# Reshaping a nanobody against RecO

A cysteine, flanked in sequence by a glutamate and with a valine about one helical turn away, marked a largely helical patch on the DNA repair protein RecO from the Parcubacteria group. This protein, or possibly one domain of it, was the target for a nanobody. None of the binders was made or assayed, so every structure and binding effect described here is a prediction.

Target sequence: MLTIVLSRRDFREADQIISCYTKAKGKVELLARGVKKITSKNSAHLEPFSLVDIEIAPGKGIGHLTKVQPINYFSSIRNDLQKSLSAGYVVSLLDKILHVGEKDERIFELLFGWLEHLNFQFSIFNFQLLDGFIVKLLNCLGYDITQTGGLSLELKKDLELLKNSDWQVISECANQITGNDKLHQFIYNFLVERLERRVVDWVK

Starting nanobody: DVQLQASGGGSVQAGGSLRLSCVASQNLDSKWAMGWYRQVPGSQRERVALIVLGIAFYAGSVEGRFTISRDNAKNSIYLQMNNLKPEDSAVYYCRAFRRGDYWGQGTQVTVSS

Predicted structure:
Amino acid sequence: MLTIVLSRRDFREADQIISCYTKAKGKVELLARGVKKITSKNSAHLEPFSLVDIEIAPGKGIGHLTKVQPINYFSSIRNDLQKSLSAGYVVSLLDKILHVGEKDERIFELLFGWLEHLNFQFSIFNFQLLDGFIVKLLNCLGYDITQTGGLSLELKKDLELLKNSDWQVISECANQITGNDKLHQFIYNFLVERLERRVVDWVK
Amino acid sequence: DVQLQASGGGSVQAGGSLRLSCVASQNLDSKWAMGWYRQVPGSQRERVALIVLGIAFYAGSVEGRFTISRDNAKNSIYLQMNNLKPEDSAVYYCRAFRRGDYWGQGTQVTVSS
């Protein structure tokens, strides 16, 4: 099944738990048994934000990862410090806030499309790509930030652009948006309030 | 593929007006960003105006003087250029982008003092 890796952690002496966002089943946690064997062949394919095709076997409590076929490592992202930090932030955020077993193909397509855009060799990173991801994610979670009462006309226009535009449009319009520190702070405060979870600010 | 045909360039005196038109070969919905860019020989191409989702964006140097508009029924965008200055002289290119990125052939605007 088509999968983006969110995180990995050690489990027992020889194993790891891999947190994944799958297209078919949403967020899942999987046991990767025999880390030494997987490390020799599969461990490099299980780095955060990798796109992989996986096979799962049933297990007690959680499924077992039985096969990993690499699809896209996003090497252009990994060769850029700011893009790499930003992609790591996004998958870590999703791992923290999404519930296991809640399927939403829109969240999968959002993450995949964002990673594809960042991985273009000519794309330039800007914070509006992170702000845009958060606005679109909130909308997928049922929180339409553009419907907040008391928005100034300028702030509402910027939020509508982030919510409804494709990544290339957001990237091209960034200099018209970037001068608005109030925009980022509004998005951050909205996220923290709606999710009732402490998250690190992606600008800092 | 999308083909873009720009027109409406010409020569005017400073303080004059021109209207540029750009016609797309197929219907592009409002999620396509469409706009105008300009280039003087020896310089990089710069964004003049952009419209997407009914929202217009302008370079600071043209704000208040230029107006971009879009007519979806005619697959067209327009740039109304008022109070033209010699600094506005350039080749103007239209662009449409979303999942592809397409450019028109350009139209010359010349503003004399």
């Amino acid at each position: 099944m088509l999968t983006i890796v969110l995180s990995r952690r050690d489990f027992r002496e020889a194993d790891q738990i891999i947190s994944c966002y799958t297209k078919a089943k949403g967020k899942v946690e999987l046991l990767a048994r025999g880390v030494k064997k997987i490390t020799s062949k599969n461990s490099a394919h299980l780095e955060p934000f990798s796109l992989v095709d996986i096979e799962i076997a049933p297990g007690k409590g959680i499924g077992h990862l039985t096969k990993v076929q690499p699809i896209n490592y996003f090497s252009s992202i990994r060769n850029d410090l700011q893009k790499s930090l930003s992609a790591g932030y996004v998958v870590s955020l999703l791992d923290k806030i999404l519930h296991v077993g809640e399927k939403d193909e829109r969240i999968f397509e959002l993450l995949f499309g964002w990673l594809e855009h960042l991985n273009f060799q000519f794309s330039i990173f800007n914070f509006q790509l992170l702000d845009g991801f958060i606005v679109k994610l909130l909308n997928c979670l049922g929180y339409d930030i553009t419907q907040t009462g008391g928005l100034s006309l300028e702030l509402k226009k910027d939020l509508e652009l982030l919510k409804n535009s494709d990544w290339q449009v957001i990237s091209e319009c960034a200099n018209q948006i970037t001068g608005n520190d109030k925009l980022h702070q509004f998005i951050y405060n909205f996220l923290v309030e709606r999710l009732e979870r402490r998250v690190v600010d992606w600008v800092k | 593929d999308v083909q873009l045909q720009a027109s409406g360039g010409g020569s005017v005196q400073a303080g004059g007006s021109l209207r540029l038109s750009c016609v797309a070969s197929q219907n592009l919905d409002s999620k396509w960003a469409m706009g105008w860019y300009r280039q003087v020989p020896g310089s990089q191409r710069e964004r003049v105006a952009l419209i997407v989702l009914g929202i217009a964006f302008y370079a600071g140097s043209v704000e208040g003087r230029f107006t971009i508009s879009r007519d979806n029924a005619k697959n067209s965008i327009y740039l109304q250029m008022n109070n033209l200055k010699p600094e506005d002289s350039a080749v103007y290119y239209c662009r449409a982008f979303r999942r592809g990125d397409y450019w028109g052939q350009g139209t010359q605007v010349t503003v004399s003092s």

Numbering runs sequentially along each chain and follows no antibody scheme. The binder had 113 residues, so all higher numbers belong to the target. Each trial introduced mutations into the template, meaning the best design so far, mostly within the binding loops CDR1, CDR2 and CDR3.

## 1. R95->Y/G100->H

The CDR3 pair R95->Y/G100->H scored below the starting nanobody in the prediction. It replaced a positive side chain and a flexible glycine with rings. Neither version could be placed reliably on RecO, so no contacts explained the difference. The starting design remained the template.

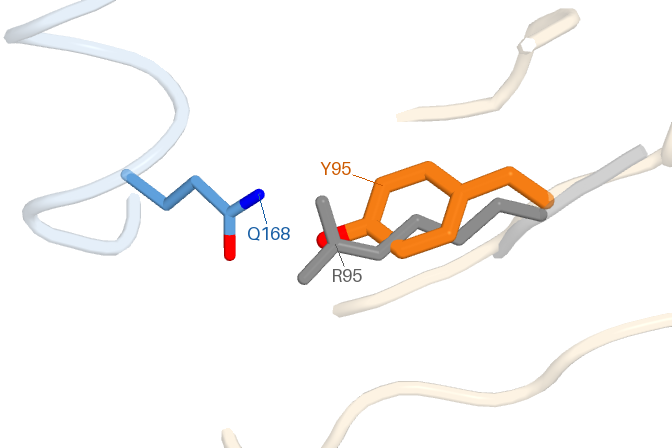
R95->Y near target Q168, with the old binder laid onto the new pose, the old side chain in gray, the new one in orange and the target in blue. Here and below, any dashes link polar atoms that lie close in one sampled model; only those that persist from model to model count as bonds in the text.

## 2. G54->D/G100->Y

With G54->D/G100->Y, predicted affinity rose, and the variant became the template. The nanobody now adopted a defined position, although neither D54 in CDR2 nor Y100 in CDR3 touched RecO consistently. Replacing glycines may have restricted the loops to useful shapes, but the two contributions could not be separated.

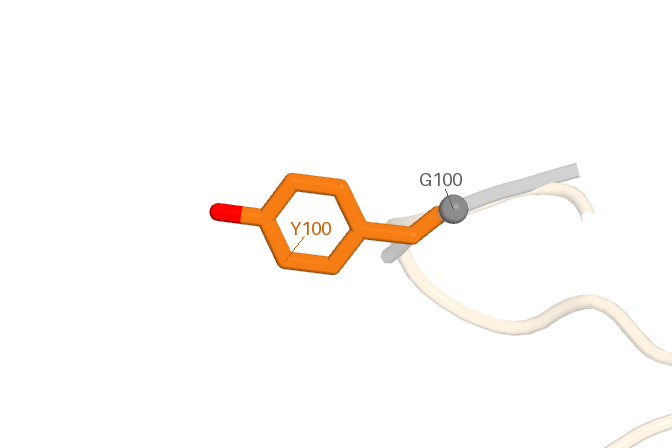
G100->Y, with no target residue close enough to be drawn.

## 3. L53->I

The single CDR2 mutation L53->I was predicted to be severely damaging and was discarded. Leucine had rested against target L161 and N164, whereas the variant had no dependable binding position. Isoleucine is equally large but branches nearer the backbone, which suggests that shape mattered here beyond hydrophobicity.

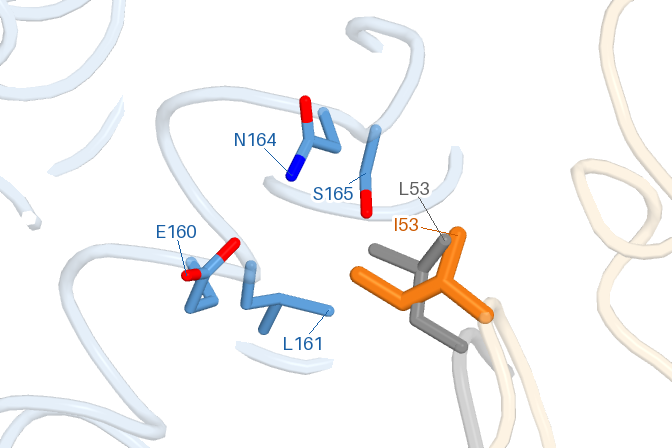
L53->I beside target E160, L161, N164 and S165.

## 4. A33->T/F57->V

A33->T/F57->V came out far behind in the prediction, leaving the template unchanged. A33 in CDR1 had grazed target V169, and F57 in CDR2 had lain against C173 and Q176. Afterwards the docking became uncertain. Valine may have been too short to replace the ring, or threonine too bulky and polar beside V169.

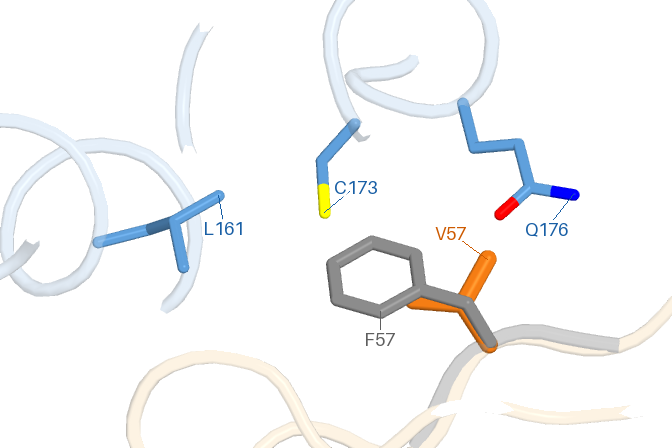
F57->V laid onto the template's pose, with target L161, C173 and Q176.

## 5. S30->R

S30->R left predicted affinity essentially unchanged and was not adopted. Neither serine nor arginine at this CDR1 position made lasting contact with RecO, which probably explains why added length and charge were tolerated. Elsewhere, binder F57 gained contact with target L161, without evident benefit.

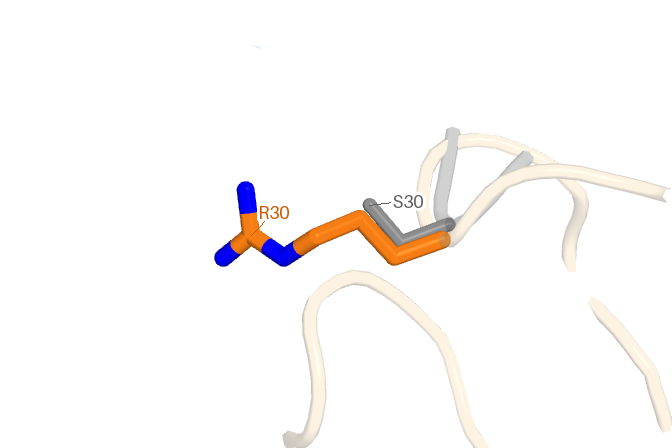
S30->R, with no target residue within drawing distance.

## 6. V52->I/Y58->Q

The modelled interaction got much weaker with V52->I/Y58->Q, and both CDR2 mutations were dropped. V52 had nestled against target V169, while the backbone of Y58 had hydrogen-bonded to Q176. The variant lacked a clear placement. An extra methyl group could have crowded V169, or glutamine could have shifted the backbone by altering how the loop was supported.

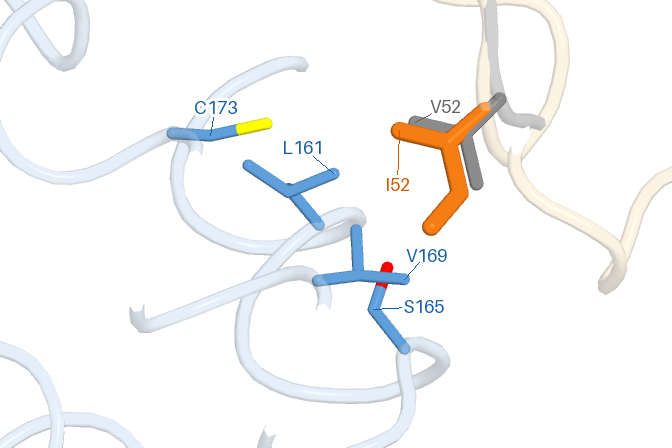
V52->I superimposed on the template's pose, among target L161, S165, V169 and C173.

## 7. A56->I/F57->Y

A56->I/F57->Y was predicted to be advantageous, and both CDR2 mutations entered the template. Tyrosine preserved the ring's contacts with target C173 and Q176, while position 56 still had no persistent partner. Binder Y58 lost its backbone hydrogen bond to Q176, so the contacts did not explain the gain. The added hydroxyl may have suited the polar surroundings, or isoleucine may have stiffened the loop.

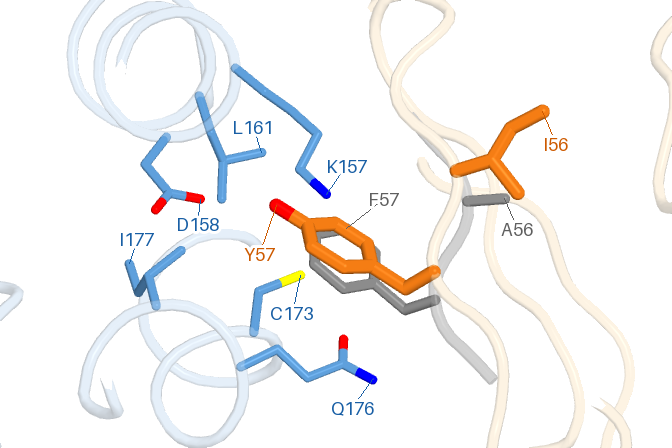
A56->I/F57->Y with target K157, D158, L161, C173, Q176 and I177.

## 8. A33->T/I55->P

Predicted affinity fell steeply with A33->T/I55->P, so the template stood. A33 had sat against target V169, and I55 in CDR2 against K157 and L161, but no trustworthy interface remained. Proline restricts the backbone and offers less reach than isoleucine, so it may have distorted CDR2. Threonine was also suspect, having appeared in trial 4.

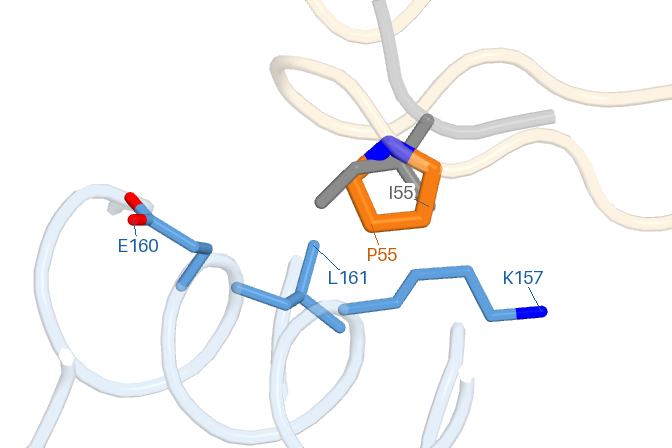
I55->P laid onto the template's pose, near target K157, E160 and L161.

## 9. L53->D/I55->F

In the prediction, L53->D/I55->F scored far below the template and was set aside. L53 had leaned on target N164, and I55 on K157 and L161. The variant could not be positioned with confidence. Aspartate is costly to remove from water without a compensating partner, and a rigid phenyl ring may have fitted poorly where isoleucine had been.

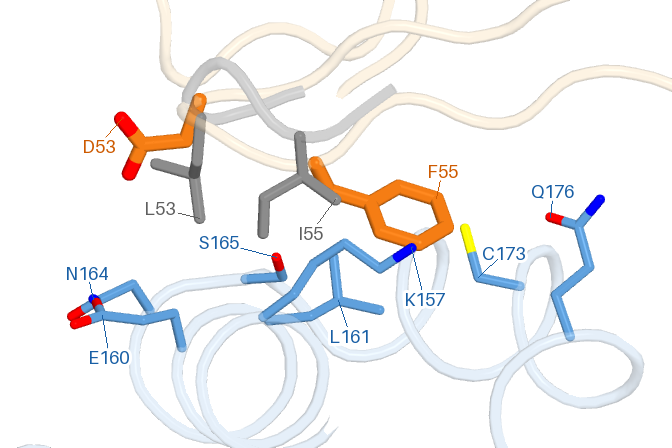
L53->D/I55->F overlaid on the template's pose, with target residues including K157, E160, L161 and N164.

## 10. Y58->L/R98->Y

Y58->L/R98->Y made the modelled interaction far weaker, and neither mutation was kept. Y58 had only brushed target Q176, whereas R98 in CDR3 had lain against D166 and formed a salt bridge with it. No reliable arrangement survived. The lost charge, the new CDR3 ring and altered support for CDR2 were all possible causes that this pair could not distinguish.

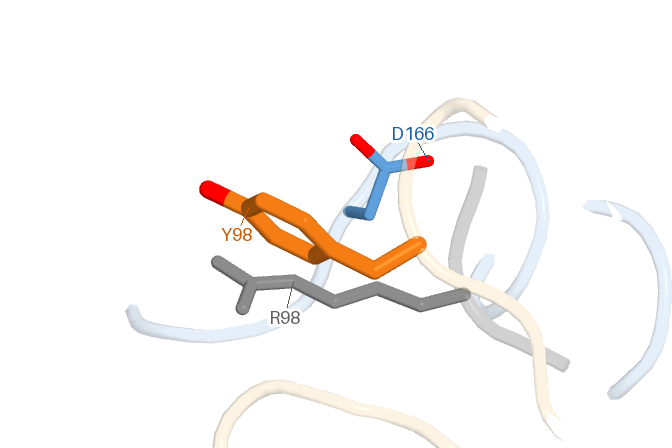
R98->Y beside target D166.

## 11. Y57->L/Y58->H

The neighbouring mutations Y57->L/Y58->H were predicted to be highly damaging and were rejected. Y57 had covered target C173 and Q176, with Y58 at the fringe of Q176. The variant's placement was unresolved. As in trial 4, an aliphatic residue had replaced the ring at 57, hinting that a flat face was useful, although both trials included another mutation.

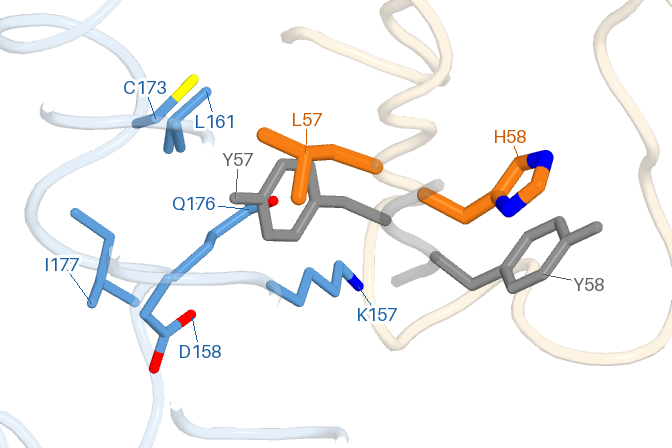
Y57->L/Y58->H with target residues including L161, C173, Q176 and I177.

## 12. A33->T/L53->I

Combining A33->T/L53->I put the design far behind in the prediction, and the template was retained. The contacts of A33 with target V169 and of L53 with N164 gave way to an ill-defined complex. L53->I alone had done similar harm in trial 3, so this result said little about threonine.

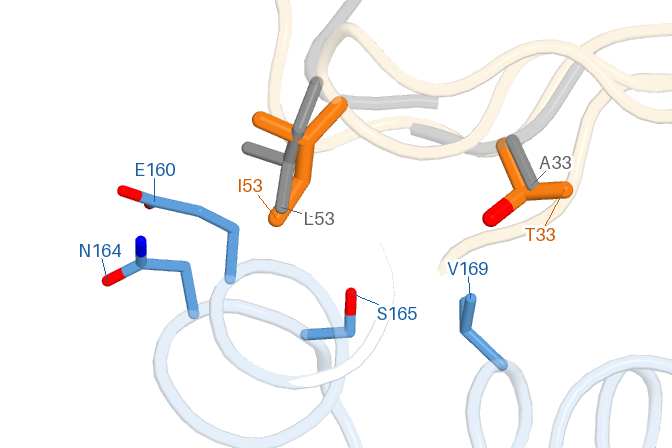
A33->T/L53->I laid onto the template's pose, with target E160, N164, S165 and V169.

## 13. F97->W/R99->Y

After F97->W/R99->Y in CDR3, predicted affinity fell sharply, and the pair was discarded. F97 had fitted against target Q168, V169 and E172, and R99 had formed a salt bridge with D166. The variant found no convincing position. Tryptophan may have been too large for that surface, while tyrosine could not replace arginine's charge.

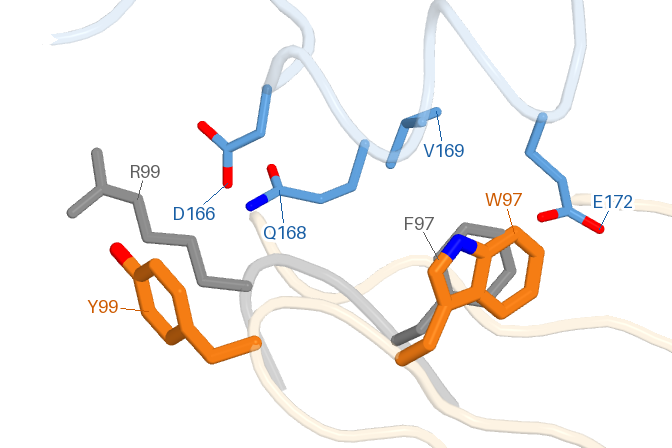
F97->W/R99->Y near target D166, Q168, V169 and E172.

## 14. R98->S

The modelled interaction got stronger with R98->S, which was carried forward. Serine only skimmed target D166, Q168 and V169, and the salt bridges from both R98 and R99 to D166 disappeared. In exchange, binder framework residue R47 formed a salt bridge with E172, and V52 met L161.

A small side chain may have let the nanobody settle into a better overall fit, which the bulky tyrosine of trial 10 might not have allowed. Exposed salt bridges often contribute little because water competes for both partners.

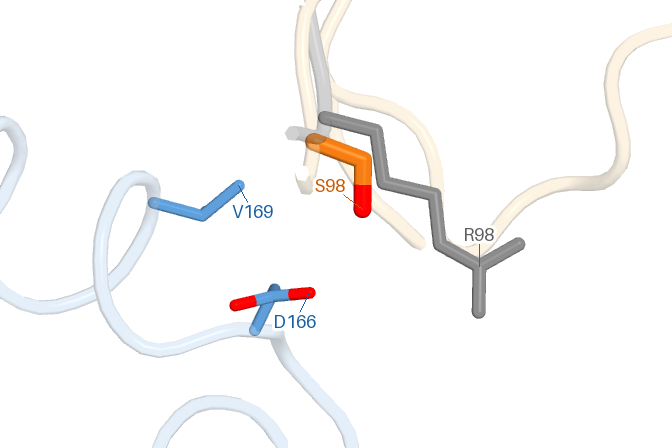
R98->S with target D166 and V169.

## 15. L50->V/Y57->H

L50->V/Y57->H in CDR2 scored far below the template in the prediction and was not kept. The complex remained defined, but its contacts shifted. The light touch at position 50 moved from target C173 to I177, and histidine at 57 kept Q176 but lost C173. Binder I55 exchanged L161 for I177, while F97 gained C173. The smaller side chains may have covered the cysteine's surroundings less well, forcing a poorer fit.

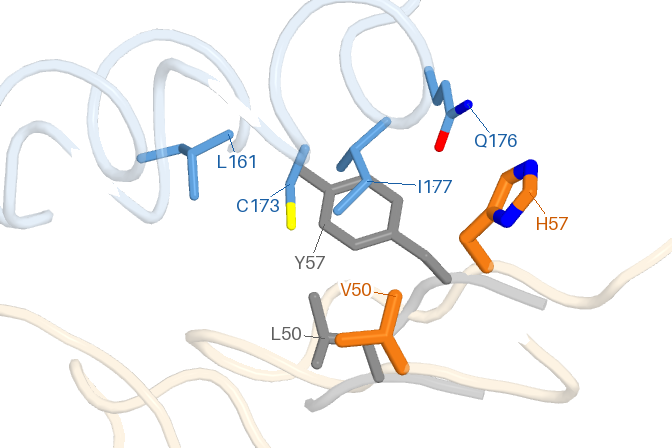
L50->V/Y57->H among target L161, C173, Q176 and I177.

## 16. D54->E/I55->D

A large fall in predicted affinity followed D54->E/I55->D, so the template stayed. D54 had just reached target K157, and I55 had pressed against K157 and L161. Afterwards the binding position was uncertain. An acid might seem a natural partner for lysine, but isoleucine had probably used the lysine's hydrocarbon stem and the nearby leucine, a surface ill suited to aspartate. The effect of E54 was not isolated.

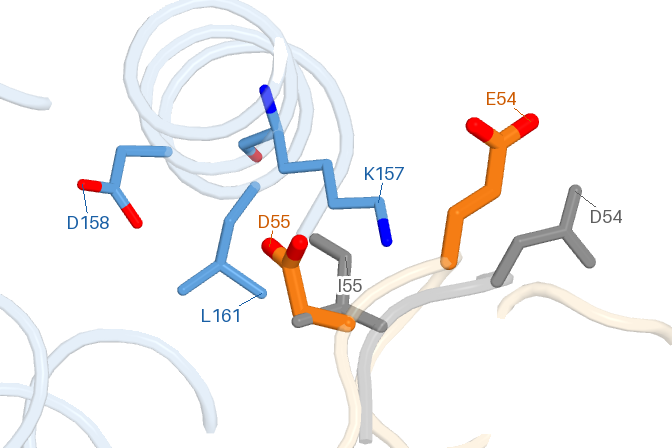
D54->E/I55->D overlaid on the template's pose, near target K157, D158 and L161.

## 17. S30->R/F97->L

S30->R/F97->L came out ahead in the prediction and became the template. Leucine retained phenylalanine's contacts with target Q168, V169 and E172, while R30 found no stable partner. Binder framework residue Y37 gained a hydrogen bond to E172, and I55 lost L161. Because S30->R had been neutral on an earlier template, F97->L was the likelier contributor, perhaps by leaving more room around E172.

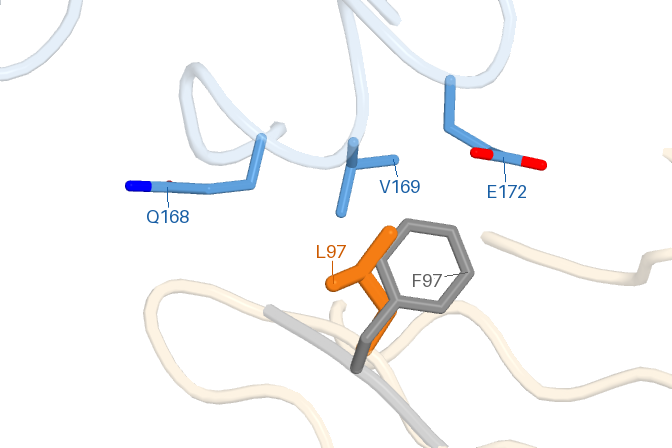
F97->L against target Q168, V169 and E172.

## 18. A33->L/Y57->D

With A33->L/Y57->D, the modelled interaction became much weaker, and the variant was dropped. A33 had abutted target V169, and Y57 had spanned C173 and Q176, but the new complex was poorly determined. Leucine may have overfilled alanine's space, and aspartate put a short, charged group where a broad ring had been.

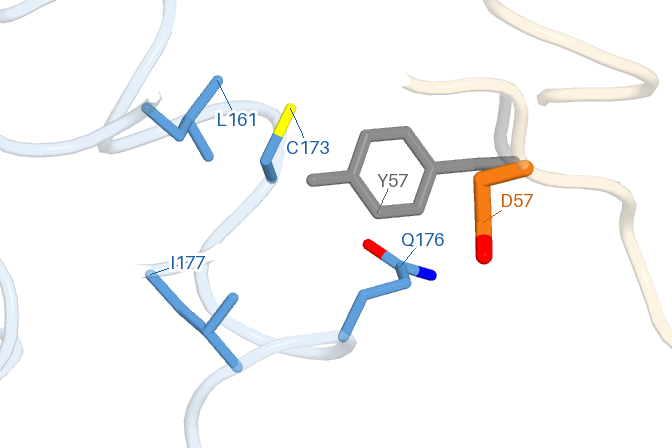
Y57->D laid onto the template's pose, with target L161, C173, Q176 and I177.

## The resulting design

The best design was that of trial 17, far ahead of the starting nanobody in the prediction. It carried S30->R/G54->D/A56->I/F57->Y/F97->L/R98->S/G100->Y, and its interface was modelled with confidence.

Final sequence: DVQLQASGGGSVQAGGSLRLSCVASQNLDRKWAMGWYRQVPGSQRERVALIVLDIIYYAGSVEGRFTISRDNAKNSIYLQMNNLKPEDSAVYYCRALSRYDYWGQGTQVTVSS

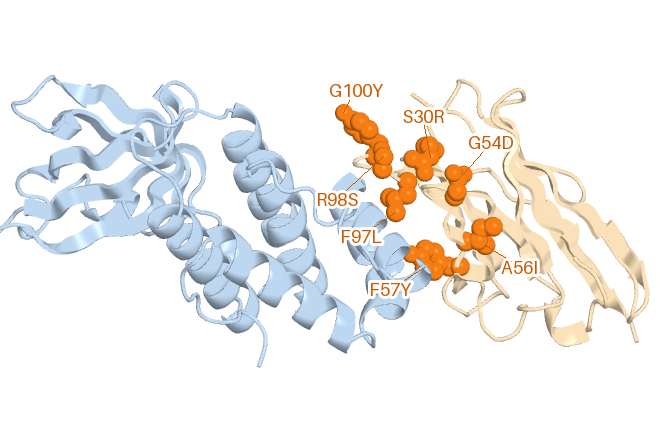
The whole final complex, with RecO in pale blue, the binder in pale orange and side chains that differ from the start as orange spheres.

## What RecO wanted from a binder

The predictions favored closely fitted nonpolar side chains around target V169, supplied by binder A33, V52 and L97. Beside them, target E172 was met by positive charges and hydrogen-bond donors: R47 and R95 formed salt bridges, and Y37 a hydrogen bond. R47 also bonded to the backbone of E172 and to Q176, while the backbone of R99 bonded to D166.

In CDR2, the favored residues were leucine at 53 against target N164, isoleucine at 55 against K157, and a six-membered aromatic ring at 57 over C173 and Q176. In CDR3, a small serine at 98 was preferred to arginine, even at the cost of salt bridges.

The clearest thing to avoid was isoleucine at 53. The predictions also disfavored designs with larger residues at 33, 52 or 97, with proline, phenylalanine or aspartate at 55, or with smaller replacements for the ring at 57, although those warnings all came from paired mutations.